A glutamate on a loop, lying between two prolines, gives this binding site its most distinctive feature: a negative charge beside a run of small and nonpolar side chains. The target is a Vibrio protein from the glycerol dehydratase reactivase beta/small subunit family, and the binder is a helical miniprotein of 67 residues. All the structures and changes in binding described here come from computation, and none has been measured.

Target sequence: MNLFVDNKPSIHIRYNSSEFPSEWQEVLFGIEEESIPFQLEEIANQELISQAYEASQLSALSVGIACTEQEMVIHQKNLPEEAPLFTANTRTIHNSAALRALGNNAARLVKGIPFKNTFDQTGE

Starting binder: SRKYREIVRLIYEQYLPGLNEGKYQNARFMLNALIRHAPPEDRELLEEARNIFQRAMLEVQAEERRQ

Structure prediction before any mutation:
């Protein structure tokens, strides 16, 4: 598996569970809808900020994601480790359209194009 | 601090040239993340950077309308 994605630019997505959490499946659909490739990797480490940061450093697309069943952290290669780009929590984001838009916007960060209007991912 | 000043300089270099709505959104998103996590002494630097991008984007939009 890992050998086949070595040379392919992709968003790197790390998850801390036995399988990718179904709670975030709409995010994956949102990224795929924007035609941006991603790769998934299971991890044991529960430090999501550090994991998302490391993923962003390895990603040729400069975007890294790490999640548990309850939290998702999205990071960008040029930000300092302590300052992830945004975080999401399944206790407050449950709507499938909102999850799909989160994925669209992660991909739009890669493309450098404007975000969708349903975006409120920073909690500002 | 030197760390935040250097990061802001990199953001200026990558996103101000050829500024468009996509670059603006990216820079604004990154600066918001920095403001959320930065110590108080760096906030003025970061908010100034955010204001610079906003003014630059307004000028881009105004220039497009002058046609």

That glutamate is the target's Glu82, in a stretch running from Asn78 to Leu85. A second patch includes the target's Leu109, Pro114 and Phe115. The binder's first helix offers Lys3 and Tyr4 to Glu82, Ile7 to Pro80 and Gln14 to Asn78, while its second helix spans both patches. Every substitution is in the binder, and each mutant is compared with the baseline, the best design so far.

Would Glu21Trp + Gln25Leu + Arg36Tyr make the binder worse or better at binding? Far worse, by prediction. In the baseline, Glu21 and Gln25 lie against the target's Pro114, Gln25 also meets Phe115, and Arg36 hydrogen-bonds to the backbone of Leu85. More hydrophobic side chains might seem to suit such neighbors, but the mutant cannot be placed reliably on the target, so its contacts are unknown.

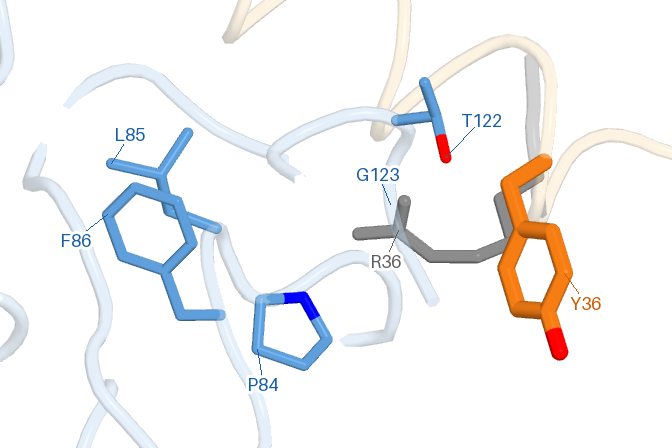
Arg36Tyr near the target's Pro84, Leu85 and Phe86, with the old side chain in gray, the new one in orange and target residues in blue. These views use one predicted model apiece and draw its polar contacts as dashes; a bond that most other predictions lack is treated as absent in the text.

Is Asn26Glu + Phe29Trp + Arg36Ile likely to hurt the interaction? Yes, it is predicted to hurt a great deal. Asn26 rests on the target's Leu109, and Phe29 on Phe115 and Phe119. No dependable complex emerges. A charge beside a leucine, a larger ring and the removal of Arg36's hydrogen-bonding group could each contribute.

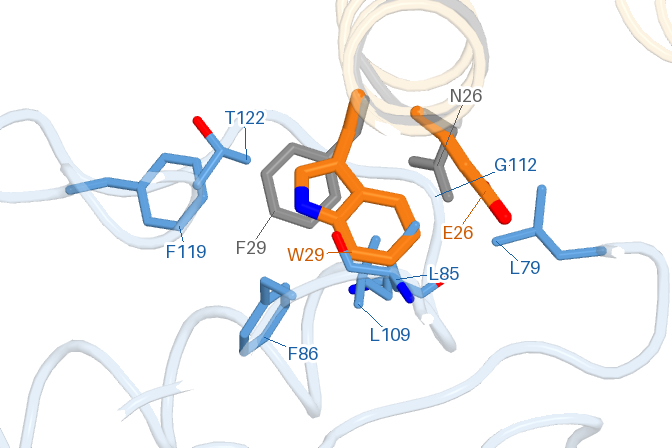
Phe29Trp and Asn26Glu, overlaid on the baseline pose, with the target's Leu85, Phe86, Leu109 and Phe119.

Does Gly22Leu + Gln25Ser + Asn32Lys outperform the baseline? No, it is predicted to fall far short, and its placement is uncertain. Gly22 skims the target's loop from Gly112 to Pro114, where a leucine may lack room. Serine shortens the side chain that reached Pro114 and Phe115, while Asn32 had no lasting contact to lose.

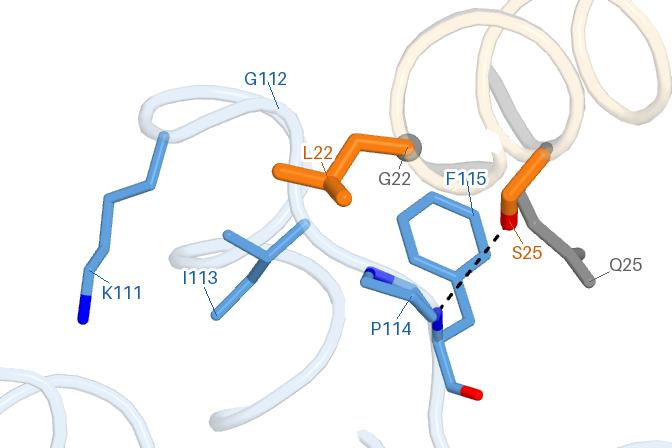
Gly22Leu and Gln25Ser beside the target's Gly112, Ile113, Pro114 and Phe115.

Does Gln14Arg + Met30Ile + Arg36Asp leave binding intact? No, predicted binding is severely impaired. Gln14 hydrogen-bonds to the target's Asn78, and Met30 leans on Leu79. The mutant replaces a neutral amide with a charge and a flexible chain with a branched one, and it reverses the charge at 36. With no trustworthy structure, the effects cannot be separated.

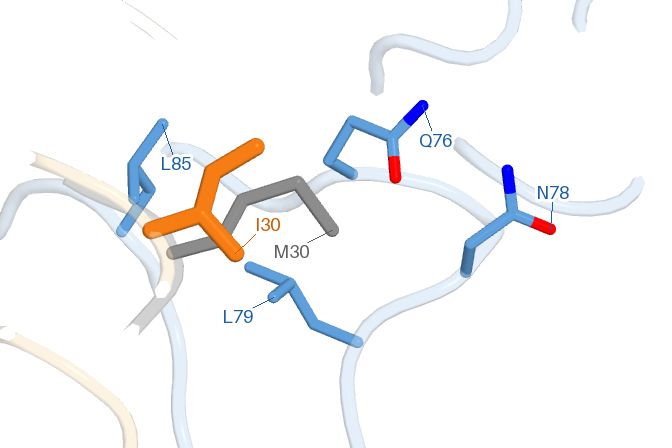
Met30Ile near the target's Gln76, Asn78, Leu79 and Leu85.

Is binding lost with Gln14Lys + Leu34Pro + Arg36His? Yes, it is expected to decline sharply, and no clear binding arrangement is found. Leu34 covers the target's Leu79 and Pro80 from within the second helix. Proline lacks the backbone hydrogen a helix needs, making it a natural suspect, although both hydrogen-bonding residues change too.

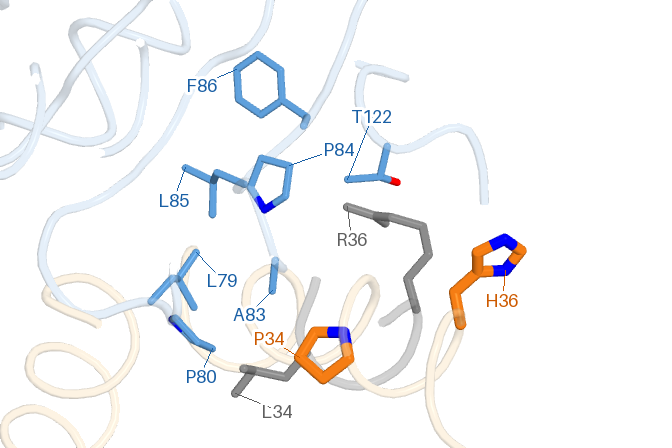
Leu34Pro and Arg36His, superimposed on the baseline pose, near the target's Leu79, Pro80, Pro84 and Leu85.

Would Lys23Arg + Asn32Ala + His37Tyr weaken binding or strengthen it? Strengthen it, the prediction says. His37 lay against the target's Glu82 and Ala83 and hydrogen-bonded to the Glu82 backbone. Tyrosine gives up that bond but extends its coverage to Pro84, and aromatic rings often sit well on prolines. Arg23 only grazes Gly112, as lysine did, and Ala32 stays off the target, though alanine may steady the helix.

The gain comes even though Phe29 loses the target's Phe119 and Arg36 loses its bond to Leu85. Tyr37 offers the most visible explanation, without being isolated as the cause. All three substitutions enter the baseline.

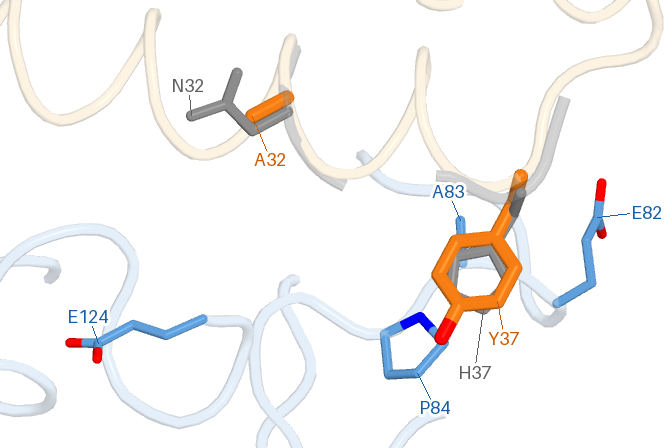
His37Tyr and Asn32Ala with the target's Glu82, Ala83, Pro84 and Glu124.

Should Gly22Ala + Phe29Gln + Tyr37His be expected to harm the interaction? Yes, badly. Ala22 now presses on the target's Gly112 and Ile113. Gln29 keeps phenylalanine's contacts with Phe86 and Phe115, adds Leu85 and hydrogen-bonds to Asp120. His37 regains its backbone bond to Glu82, and Met30 reaches Asn78. These contacts do not explain the drop, a reminder that added hydrogen bonds need not improve a design.

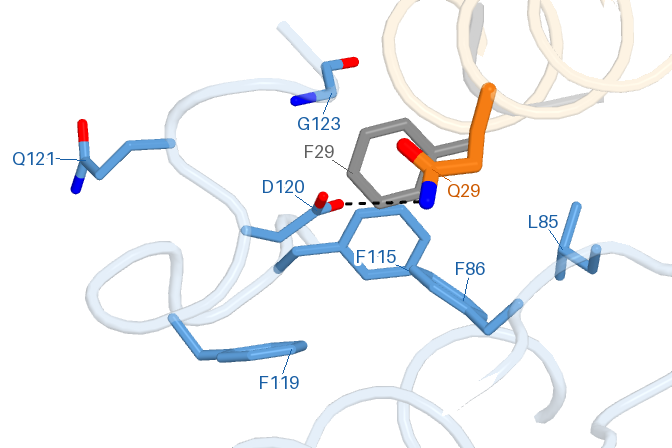
Phe29Gln among the target's Leu85, Phe86, Phe115 and Asp120.

Is it fair to say that Gln14Glu + Ala33Val + Arg36Gln beats the baseline? No, its computed binding is much poorer. All three original residues touch the target only lightly, yet the mutant has no convincing fit. Ala33 faces the target's Leu79, Ala83, Pro84 and Leu85, so its light contact may reflect a small side chain in a tight space. Valine is both wider and less comfortable in a helix.

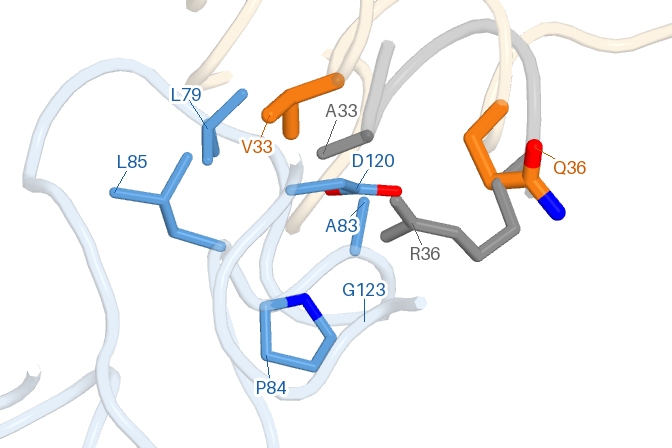
Ala33Val and Arg36Gln, laid over the baseline pose, near the target's Leu79, Ala83, Pro84 and Leu85.

Does binding survive Asn26Gln + Leu34Met? Yes, and it is predicted to improve. Asn26 simply rested on the target's Leu109. Longer by one carbon, glutamine keeps that contact, reaches Gly112 and Phe115, and hydrogen-bonds to the backbone of Arg108. The extra length plausibly brings the amide within range of its partner.

Met34 covers Leu79 and Pro80 just as leucine did. Elsewhere, Met30 gains contact with Asn78, and Arg36 forms a salt bridge with Glu124. Both substitutions are carried forward.

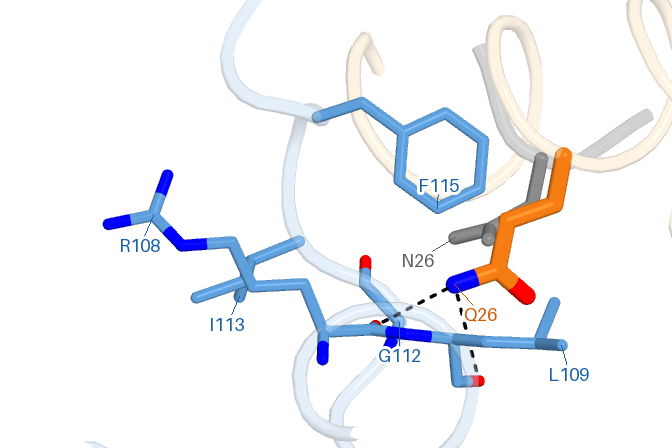
Asn26Gln beside the target's Arg108, Leu109, Gly112 and Phe115.

Does binding suffer with Gly22Leu + Gln26Met + Phe29Trp? Yes, the modelled decline is large. Methionine retains only the target's Leu109, and without an amide it cannot keep the bond to Arg108. Trp29 meets Leu85 and Leu109 in place of Phe86 and Phe115, Leu22 presses on Gly112, and Met30 loses Asn78. The bulkier side chains may shift the helix out of its earlier fit.

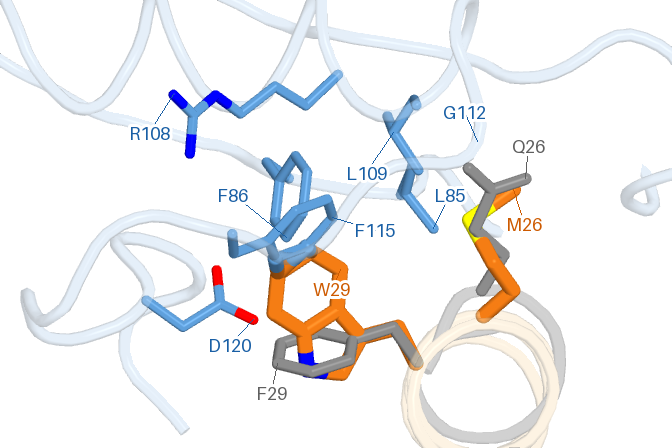
Gln26Met and Phe29Trp with the target's Leu85, Arg108, Leu109 and Phe115.

Would Gly22Phe + Arg36Lys + Tyr37Lys tighten the binder's hold on the target or loosen it? Loosen it greatly, according to the prediction, with no settled position on the target. Lysine could in principle replace Arg36's salt bridge to the target's Glu124, but at 37 it offers no ring to cover Ala83 and Pro84. Every mutant that puts a side chain on Gly22 has now done poorly, which suggests limited room there.

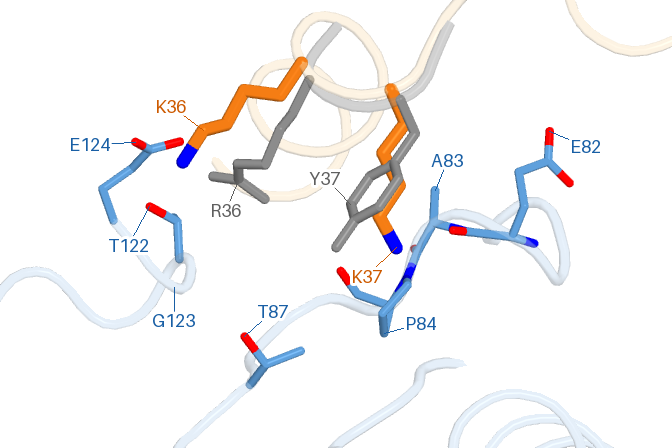
Tyr37Lys and Arg36Lys, overlaid on the baseline pose, near the target's Glu82, Pro84, Thr122 and Glu124.

Are Arg23Lys + Met30Leu + Tyr37His likely to damage the interaction? Yes, heavily, in the prediction, and the complex becomes too uncertain to interpret. Two substitutions restore starting residues, including the smaller ring at 37. The third looks conservative, but branched leucine may not follow methionine's path along the target's Asn78 and Leu79.

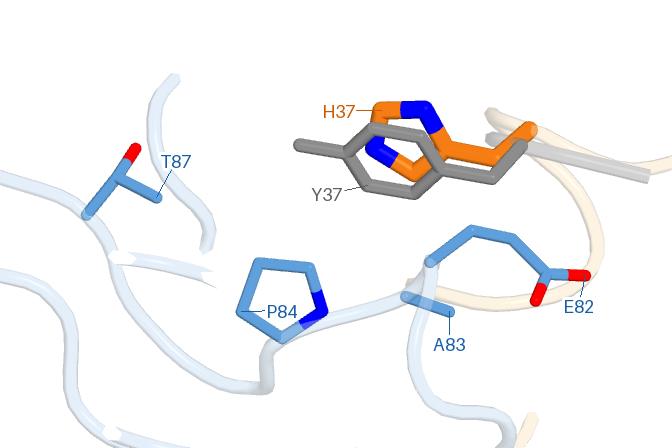
Tyr37His, superimposed on the baseline pose, beside the target's Glu82, Ala83 and Pro84.

Does Tyr4Gln + Arg23Lys + Ala33Leu do better than the baseline? No, it is expected to do far worse, and no reliable structure results. Tyr4 lays its ring on the target's Pro80 and hydrogen-bonds to Glu82. Glutamine might supply the bond but not the flat surface. Leucine meanwhile adds bulk where Ala33 sits close to Ala83, Pro84 and Leu85.

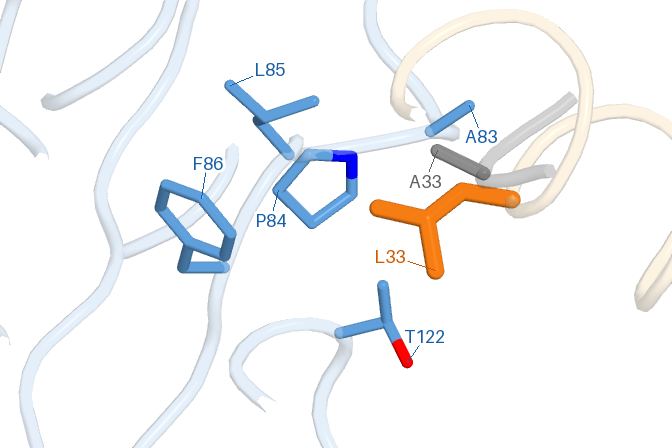
Ala33Leu, laid over the baseline pose, near the target's Ala83, Pro84 and Leu85.

Is binding preserved with Tyr4Trp + Leu10Gln + Phe29Ala? Yes, and the computed binding improves. Tryptophan gives up tyrosine's hydrogen bond but spreads its larger ring over the target's Pro80 and Glu82. Ala29 keeps Phe115 while letting go of Phe86, and position 10 makes no lasting contact before or after.

Elsewhere, Gln14 regains its hydrogen bond to Asn78 and Gln25 settles on Phe115, while Arg36's salt bridge disappears. A smaller residue at 29 may let the helix sit more comfortably, though the credit belongs to the set. All three join the baseline.

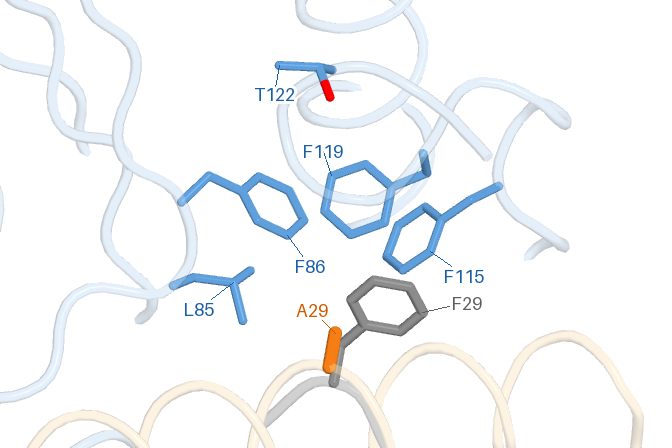
Phe29Ala with the target's Leu85, Phe86, Phe115 and Phe119.

Does Gln26Asn + Ala29Phe + Tyr37His cost any binding? Yes, predicted binding declines. Each position returns to its starting residue. Asn26 touches the target's Leu109 and Phe115 but loses glutamine's bonds to the Arg108 and Leu109 backbone. His37 trades Pro84 for the Glu82 backbone bond, and Phe29 adds Thr122.

Trp4 also loses Glu82 and Met30 loses Asn78, while Tyr15 and Met30 pick up Gln76. The result supports Gln26, Ala29 and Tyr37 as a group.

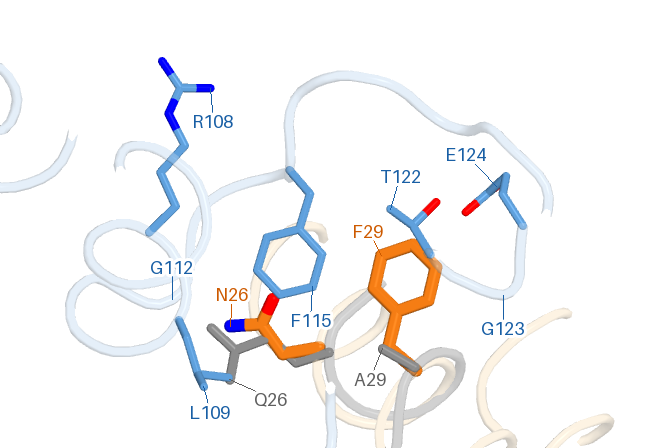
Gln26Asn and Ala29Phe near the target's Arg108, Leu109, Phe115 and Thr122.

Would Met30Arg + Tyr37Glu help binding or hinder it? Hinder it greatly, as modelled, leaving no credible arrangement of the complex. Both replace uncharged packing residues with charged ones. Arginine would bring its charge next to the target's Leu79, and glutamate would sit beside Glu82, where like charges could repel.

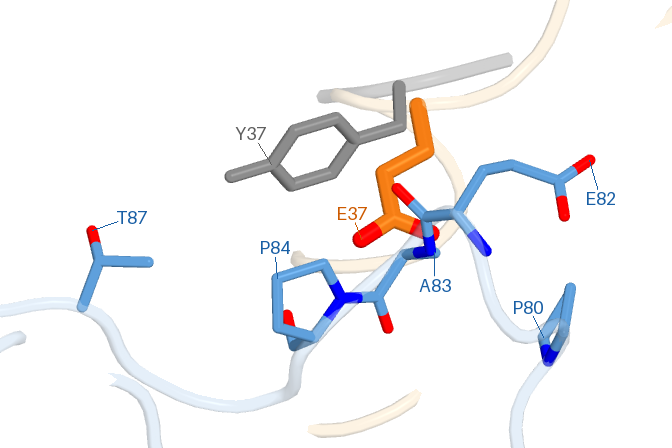
Tyr37Glu, overlaid on the baseline pose, with the target's Pro80, Glu82, Ala83 and Pro84.

Is Lys3Ala + Met30Ile likely to hurt? Yes, a large loss is predicted. Alanine removes Lys3's salt bridge with the target's Glu82 and makes no lasting contact of its own. Ile30 keeps Leu79 but no longer reaches Asn78. A new hydrogen bond from Trp4 to Glu82 and a contact between Ala33 and Leu79 apparently fail to compensate.

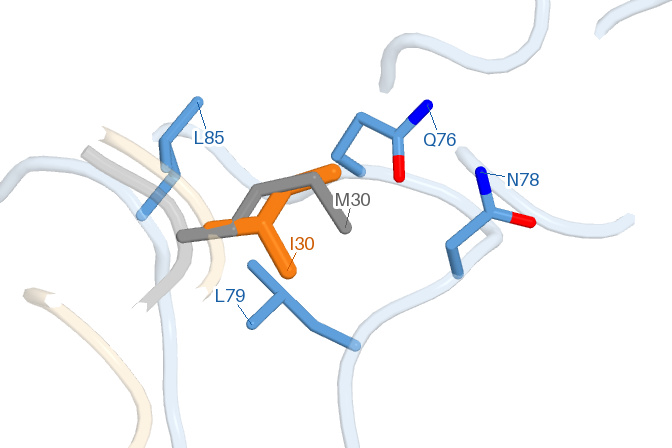
Met30Ile beside the target's Gln76, Asn78, Leu79 and Leu85.

Does Glu21Arg + Ala33Phe improve on the baseline? No, it is computed to bind far less well, and its location on the target is unresolved. Glu21 lay against the target's Pro114, and its charge is now reversed. Ala33 already meets Leu85 with just a methyl group, so a phenyl ring probably crowds the spot, as valine and leucine may have done.

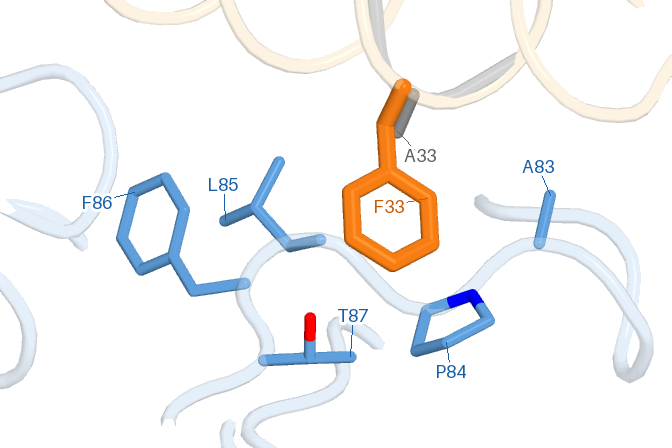
Ala33Phe, superimposed on the baseline pose, near the target's Ala83, Pro84, Leu85 and Phe86.

Does Lys3Leu + Tyr15Ser + Ala33Ile leave binding unharmed? No, the prediction is a steep drop, without a usable picture of the complex. Leucine cannot pair with the target's Glu82, serine removes a ring that brushed Gln76 and Asn78, and isoleucine again enlarges position 33.

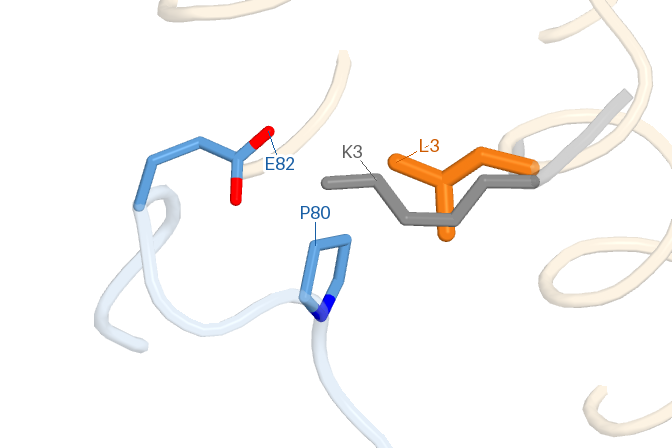
Lys3Leu, laid over the baseline pose, beside the target's Pro80 and Glu82.

The best design overall therefore carries Tyr4Trp + Leu10Gln + Lys23Arg + Asn26Gln + Phe29Ala + Asn32Ala + Leu34Met + His37Tyr. It is predicted to bind far better than the starting binder, and its interface is modelled with confidence.

Final binder: SRKWREIVRQIYEQYLPGLNEGRYQQARAMLAAMIRYAPPEDRELLEEARNIFQRAMLEVQAEERRQ

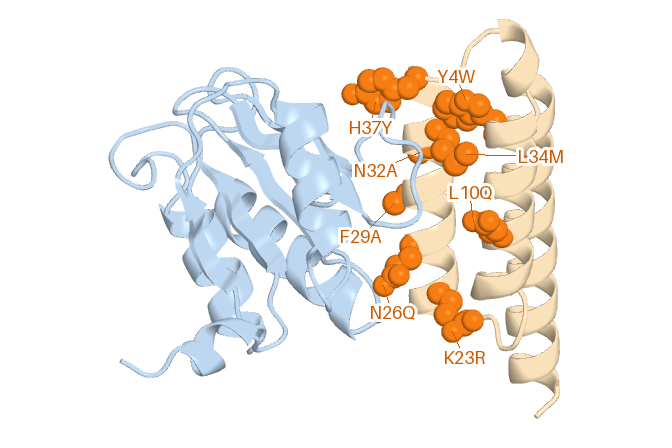
The whole final complex, with the target in pale blue, the binder in pale orange and side chains that differ from the start as orange spheres.

Since substitutions always came in groups, the preferences at single positions remain inferences. Around the target's Glu82, the predictions favor a positive charge at binder position 3 and aromatic rings over the neighboring prolines: Trp4, helped by Ile7, on Pro80, and Tyr37 on Pro84. They favor flexible, nonpolar methionines at 30 and 34 against Leu79, with the neutral amide of Gln14 bonding to Asn78.

At the other patch, they favor Gln26, long enough to bond to the backbone of the target's Arg108 and Leu109, alongside Glu21 on Pro114 and Gln25 on Pro114 and Phe115. Small residues suit the second helix where it faces the target at Gly22, Ala29 and Ala33.

The predictions argue against enlarging 22 or 33, using tryptophan at 29, branching 30, putting a charge at 30 or 37, placing proline at 34, or removing the charge at 3. Every mutant replacing Arg36 also did poorly, although its contacts come and go and do not explain why. Overall, they favor a binder that covers the prolines with rings, reaches the target's backbone with amides and stays small where the fit is close.